The target was a toxin-antitoxin system YwqK family antitoxin from Flavobacteriales, or possibly one domain of it.

Target sequence: MSIFSYNSNHKIITALLVVGWAVFHFVGNKDAERTFENGQVRSRGGTLNAKNHGLWIWYHTNGTKKMQGRFENGKRQGVWTSWNSKGIKILECTYIDDRLEGEYITWDNSGERQKTVVYKNDKEIH

Starting minibinder: SPVEKFLEFLIKYYKKRLKEVKKEIKDNKNSADEEFIKALKEEKKRLKILIKIIKAVLAWLRSD

Computed backbone of the complex, before any changes:
Amino acid sequence: MSIFSYNSNHKIITALLVVGWAVFHFVGNKDAERTFENGQVRSRGGTLNAKNHGLWIWYHTNGTKKMQGRFENGKRQGVWTSWNSKGIKILECTYIDDRLEGEYITWDNSGERQKTVVYKNDKEIH
Amino acid sequence: SPVEKFLEFLIKYYKKRLKEVKKEIKDNKNSADEEFIKALKEEKKRLKILIKIIKAVLAWLRSD
Repeated sequence: MSIFSYNSNHKIITALLVVGWAVFHFVGNKDAERTFENGQVRSRGGTLNAKNHGLWIWYHTNGTKKMQGRFENGKRQGVWTSWNSKGIKILECTYIDDRLEGEYITWDNSGERQKTVVYKNDKEIH
Repeated sequence: SPVEKFLEFLIKYYKKRLKEVKKEIKDNKNSADEEFIKALKEEKKRLKILIKIIKAVLAWLRSD
């Protein structure tokens, strides 16, 4: 086997190892979880102590917002909103420590109000 | 070669990601959520470095 053949294979293996390391080091597994197969951003947000924290935004495949809200210590807090792919709000609700509280409002895909349900401590009330 | 084409694909993929991050920073320049903006800026920095590394490896593969 010629030395040129060995050196060519060595360069290929080294390139794959260096690039693999760089992808893992600089972006890790979170990038793969946050993108669609077509490369569009699926979600964006931060973590604190390995738990979701702060503002999080999810996207439709066409790049418009799908859902957004805040986490504190991995638990949903405050107003959470969802939109259809045309940018029309279709859901709005409030969480306190991952528990539904207050109005849970839905709209249809044309923007007409569909339903309002009231929650207290994650339980539907009248 | 297949490896070179794969590295070219990765460069295009991460350049697209970088453009999306830059747009998100611009769209949120007036946001009160400073931690979100900081996270976006850190992601931008990591993506720039990653793209430079992949380009350097591709150039090294093509050299004799």

All structures and binding effects described here were inferred by computation, and none was observed in an experiment.

The mutant L40Q ranked about level with the starting design. Position 40, in the binder's second helix, had no stable contact with the target as either leucine or glutamine. The modelled pose moved, but the new amide found no lasting partner, and the starting design remained the running best.

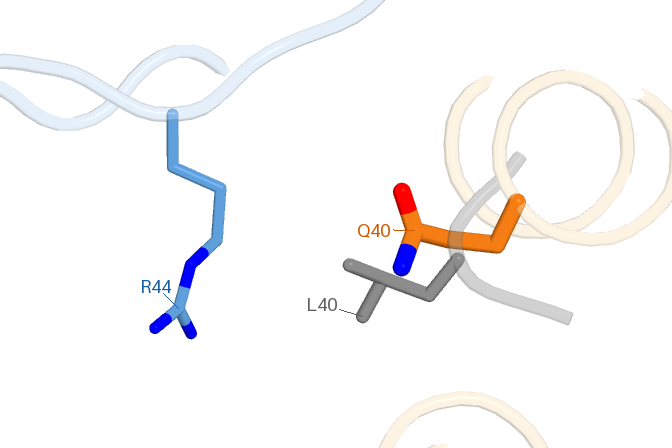
L40Q near target R44, with the old side chain in gray, the new one in orange and the target in blue. These views use one predicted model apiece and draw its polar contacts as dashes; the text follows the consensus of the predictions, so the two can differ.

Y13F/I49N/I53V/S63K also scored about the same as the starting design and was not kept. In helix 2, N49 still lay against target F26, while the shorter V53 held target A22 but no longer reached F26. K63 lost the backbone hydrogen bond that serine had made to target K11, and position 13 stayed out of contact. Elsewhere, binder K23 gained a hydrogen bond to the backbone of target D98 and binder D27 a salt bridge to target R76, although binder R17 came near the like-charged target K30. Gains and losses may have cancelled.

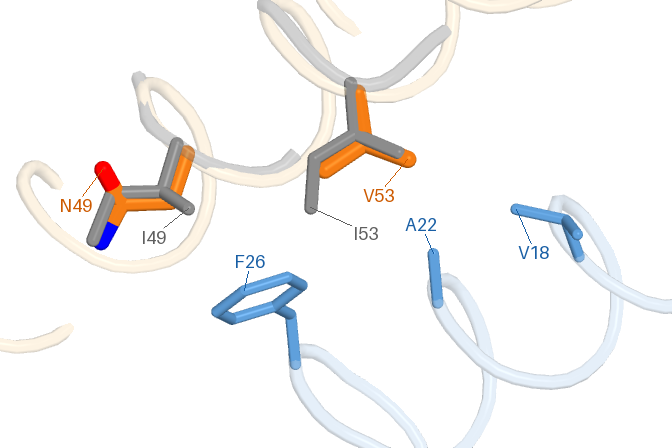
I53V and I49N with target V18, A22 and F26, the old binder overlaid on the new pose.

R17Y/E20V/I49Y/W60D was predicted to bind worse than the starting design. It could not be placed on the target with confidence, so only the old contacts offered clues. R17 had formed a salt bridge with target D31, I49 had rested on target F26, and W60 had covered target K11 and T14, whereas E20 had no regular partner. Removing a charge pair and putting a carboxylate in place of a large ring were both plausible costs, but no single mutation could be blamed.

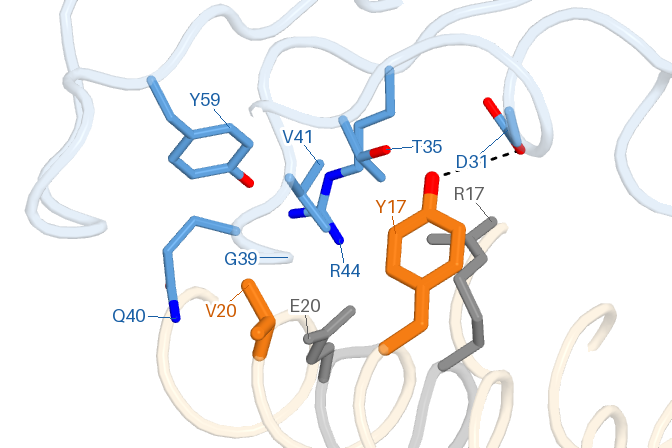
R17Y and E20V with target D31, T35, G39, Q40, V41, R44 and Y59.

A32P ranked better than the starting design and became the running best. Alanine in the loop between the binder's helices had made no lasting contact. In a shifted pose, proline nestled against target strand residues W58, K66 and M67, and its backbone hydrogen-bonded to K66. Binder E24 also gained a salt bridge to target R34, and binder N30 packed against and hydrogen-bonded to target R76. Proline restricts the backbone and offers a nonpolar ring, so it may have both shaped the loop and anchored it.

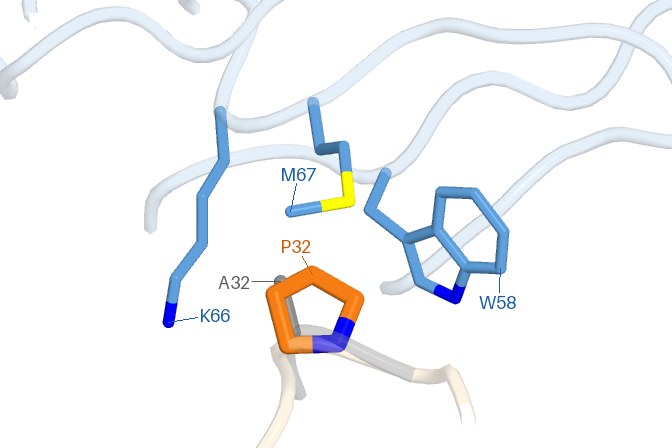
A32P with target W58, K66 and M67, the old binder overlaid on the new pose.

S31T/E35L/F36L/R46Y scored far below the running best, and no reliable pose emerged. Before the change, binder S31 had touched and hydrogen-bonded to target W58, and binder F36 had lain across target A32, E33 and R42. Binder R46 had packed against target F26, while E35 only grazed target R42. Several contacts were thus disturbed together, and their shares of the loss could not be separated.

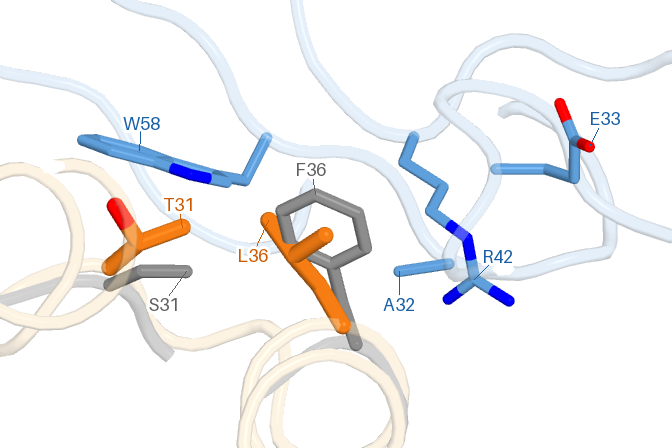
F36L and S31T with target A32, E33, R42 and W58, the mutant overlaid on the earlier design's pose.

With E24G, predicted binding was worse. Glycine in helix 1 could not replace the salt bridge from glutamate to target R34. Helix 2 also lost its contacts from A39 and L40 to target A32 and from E43 to target D31. The charge pair may have helped hold that stretch of the target against the binder, and glycine may have loosened helix 1 as well.

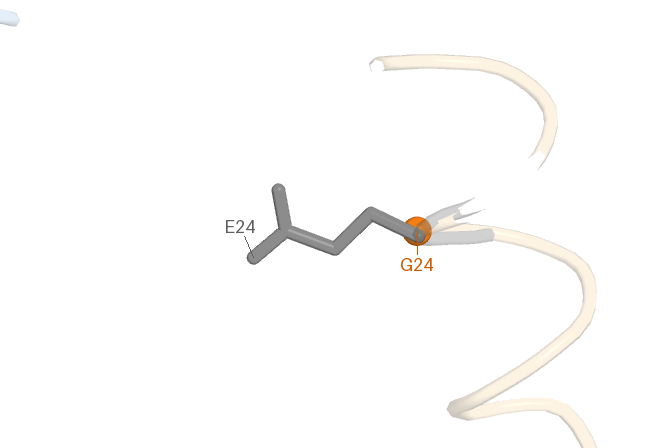
E24G, the old binder overlaid on the new pose, with no target residue near enough to draw.

W60I left the ranking essentially unchanged and was not adopted. Near the end of helix 2, isoleucine gave up the tryptophan's packing against target K11 and T14 but preserved the backbone hydrogen bond to K11. The large ring therefore seemed dispensable.

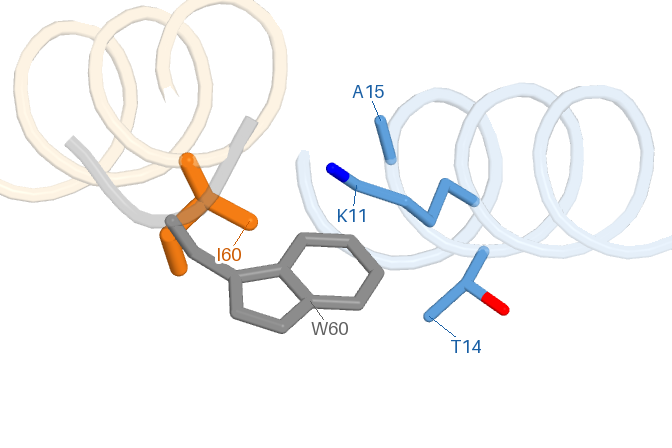
W60I with target K11, T14 and A15.

S31L ranked worse than the running best. Serine in the binder's loop had fitted against target W58 and hydrogen-bonded to it, whereas leucine touched target M67 instead. The pose shifted, binder P32 came away from W58, and binder N30 lost its hold on target R76. A larger side chain without a hydroxyl apparently unseated its neighbors too.

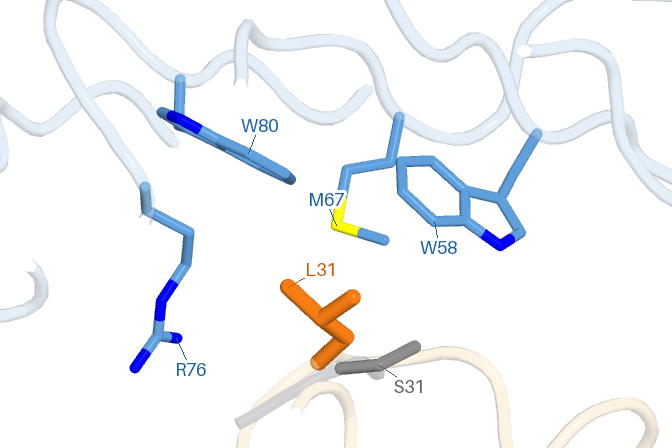
S31L with target W58, M67, R76 and W80, the old binder overlaid on the new pose.

F36Y was predicted to bind better, and it joined A32P in the running best. In helix 2, tyrosine retained the phenylalanine's contacts with target A32, E33 and R42 and extended them to R34. A ring with a polar tip plausibly suited this charged surface, although no new hydrogen bond appeared.

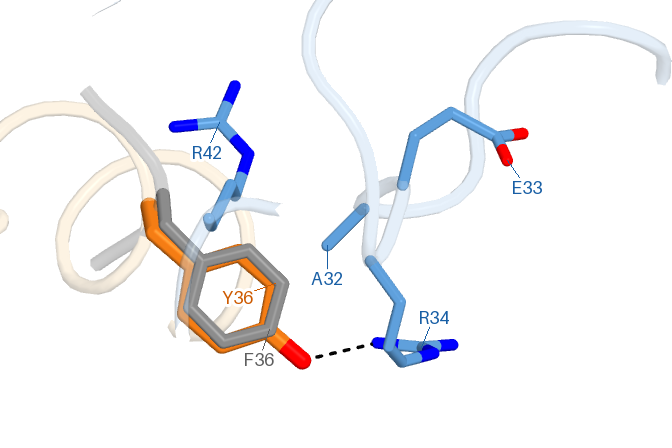
F36Y with target A32, E33, R34 and R42.

V3A/N30V/I54F/V57T scored below this new running best. Binder A3 still touched target I12, and V30 traded the hydrogen bond to target R76 for packing against F71, R76 and W80. In helix 2, the bulkier F54 reached target V23 as well as V19, while binder Y14 and L50 lost V23 and L50 gained target F26. The polar T57 kept target A15 but let go of V18 and V19. Disturbed packing along the hydrophobic target helix was a possible cause, though none of these mutations was tested alone.

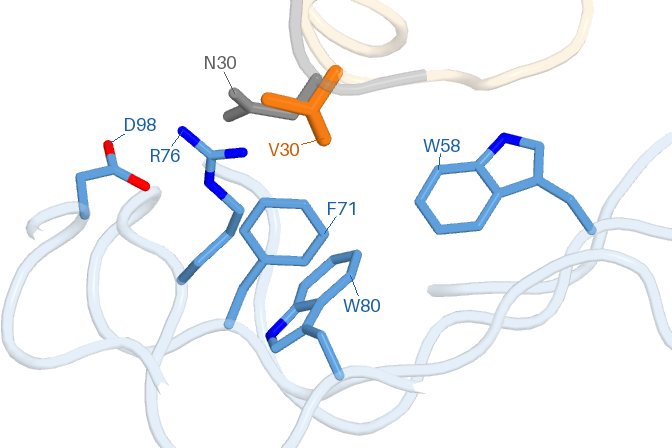
N30V with target W58, F71, R76, W80 and D98.

D27N made no clear difference to the ranking. In helix 1, asparagine kept the backbone hydrogen bond to target N52, packed against that residue and added a hydrogen bond to the backbone of target A50. These extra contacts brought no predicted benefit, so aspartate stayed.

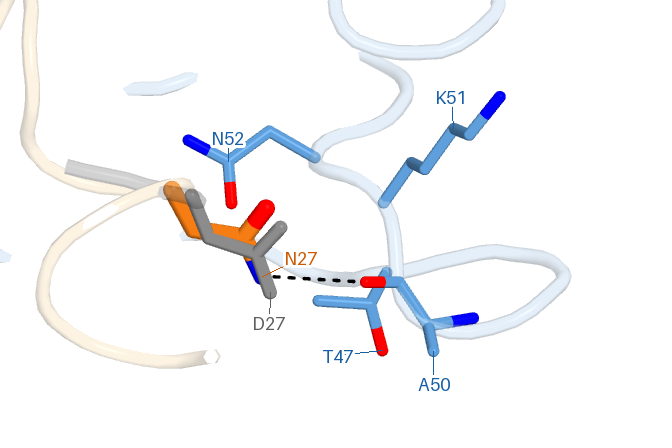
D27N with target T47, A50, K51 and N52.

V3T/L7F/N30F/K55E scored above the running best and replaced it. In helix 1, position 3 moved from target I12 to L16, and F7 spread over target A15, L16 and V19, where leucine had reached only V19. In the loop, F30 gave up the hydrogen bond to target R76 but lay against F71, R76 and D98. Position 55 contacted nothing consistently before or after. The two new rings probably buried more surface, one on the hydrophobic helix and one beside aromatic and arginine side chains, but the credit belonged to the set.

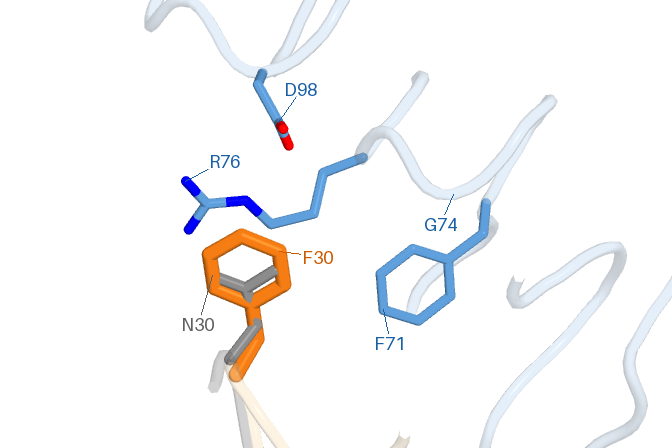
N30F with target F71, G74, R76 and D98.

On this new background, D27N again ranked about the same and was left out. Asparagine made the same additional contacts with target A50 and N52, while binder F30 lost touch with target F71. The negative charge at position 27 appeared to matter little.

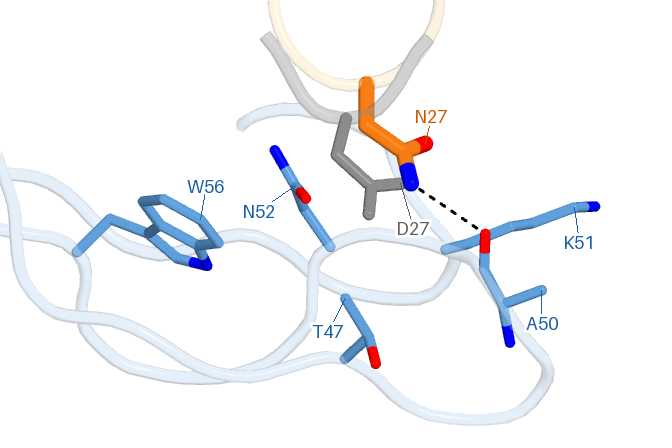
D27N with target T47, A50, K51, N52 and W56.

L47Y scored on a par with the running best. Leucine in helix 2 had only brushed target V27, and tyrosine formed a hydrogen bond to target D31. Such a bond competes with water, which might explain the lack of gain. Leucine was retained.

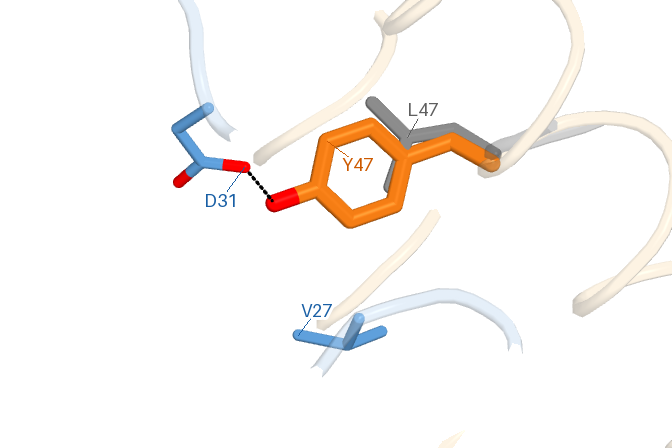
L47Y with target V27 and D31.

E24A/N28D/I54L/L61F was predicted to bind far worse. Alanine at binder position 24 removed the salt bridge to target R34. Position 28 stayed marginal, skimming target W56 instead of W58, and L54 kept the contact with target V19. F61 held target K11 and I12 and gained a backbone hydrogen bond to K11, but lost A15, while binder F6 replaced T3 against target L16. The missing salt bridge echoed E24G, although the other mutations may have contributed to the larger drop.

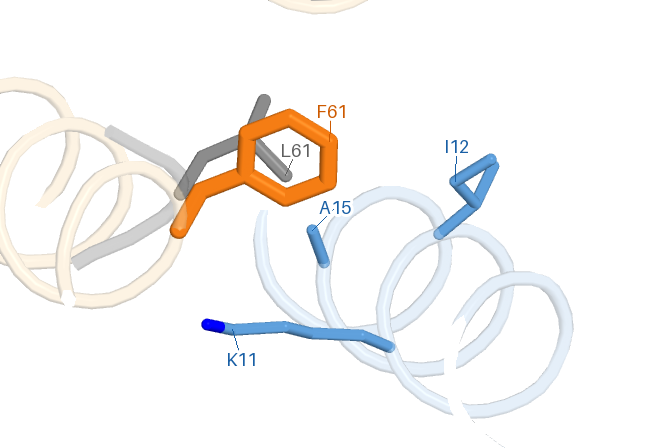
L61F with target K11, I12 and A15.

K19A ranked no differently from the running best and was not carried forward. Neither lysine nor alanine at this helix 1 position engaged the target, consistent with the neutral result.

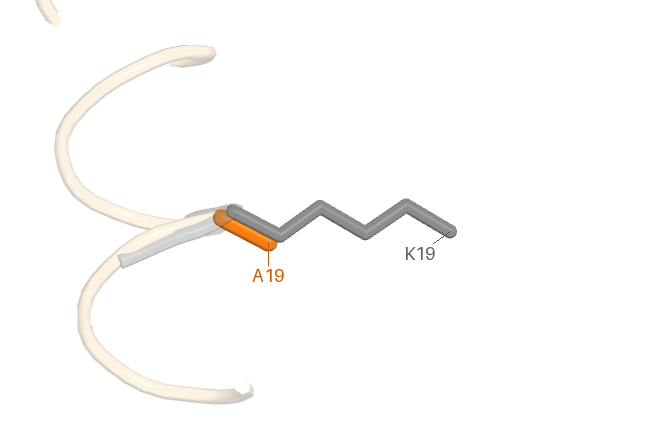
K19A, with no target residue near enough to draw.

E24Y ranked worse. Tyrosine packed against target R34 but could not reproduce the salt bridge. Binder N28 gained a hydrogen bond to target W58, and Y36 gained one to the backbone of target E33, yet binder S31 and P32 lost theirs to target W58 and K66. Every mutant lacking E24 had fared worse, suggesting that R34 needed a charged partner more than a nearby ring.

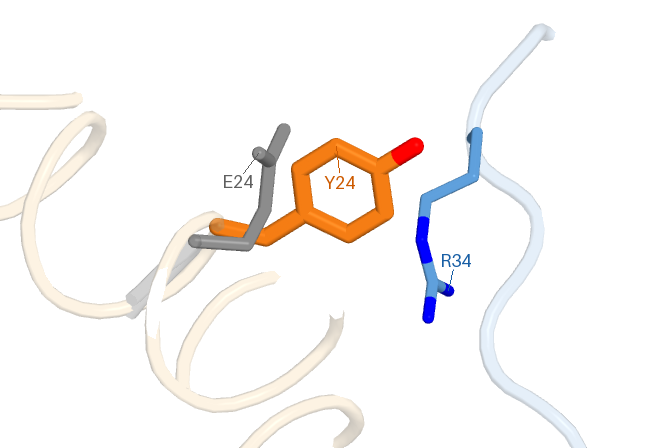
E24Y with target R34.

The overall best design carried V3T/L7F/N30F/A32P/F36Y/K55E. It was predicted to bind far better than the starting design, with a confidently modelled interface.

Final sequence: SPTEKFFEFLIKYYKKRLKEVKKEIKDNKFSPDEEYIKALKEEKKRLKILIKIIEAVLAWLRSD

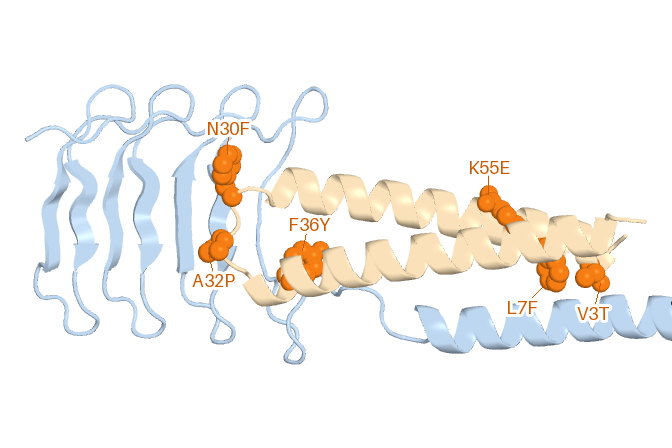
The final complex, with the target in pale blue, the binder in pale orange and the side chains changed from the start as orange spheres.

The predictions favored a binder that covered two regions of this target. Along the target helix from K11 to V27, they favored a largely hydrophobic face, supplied by binder F7, Y14, I49, L50, I53, I54, V57 and L61, with R46 against target F26. On the target's strands and loops, they favored a small hydroxyl side chain at binder position 31 for W58, proline at 32 for W58, K66 and M67, tyrosine at 36 for A32 through R34 and R42, and glutamate at 24 for R34. Phenylalanine at binder positions 7 and 30 was supported only as part of a group.

The changes to avoid, on these predictions, were removing the acid at binder position 24 and putting a bulky nonpolar residue at 31. Positions 19, 27, 40, 47 and 60 tolerated the single mutations tried, and extra hydrogen bonds from 27 or 47 brought no computed advantage.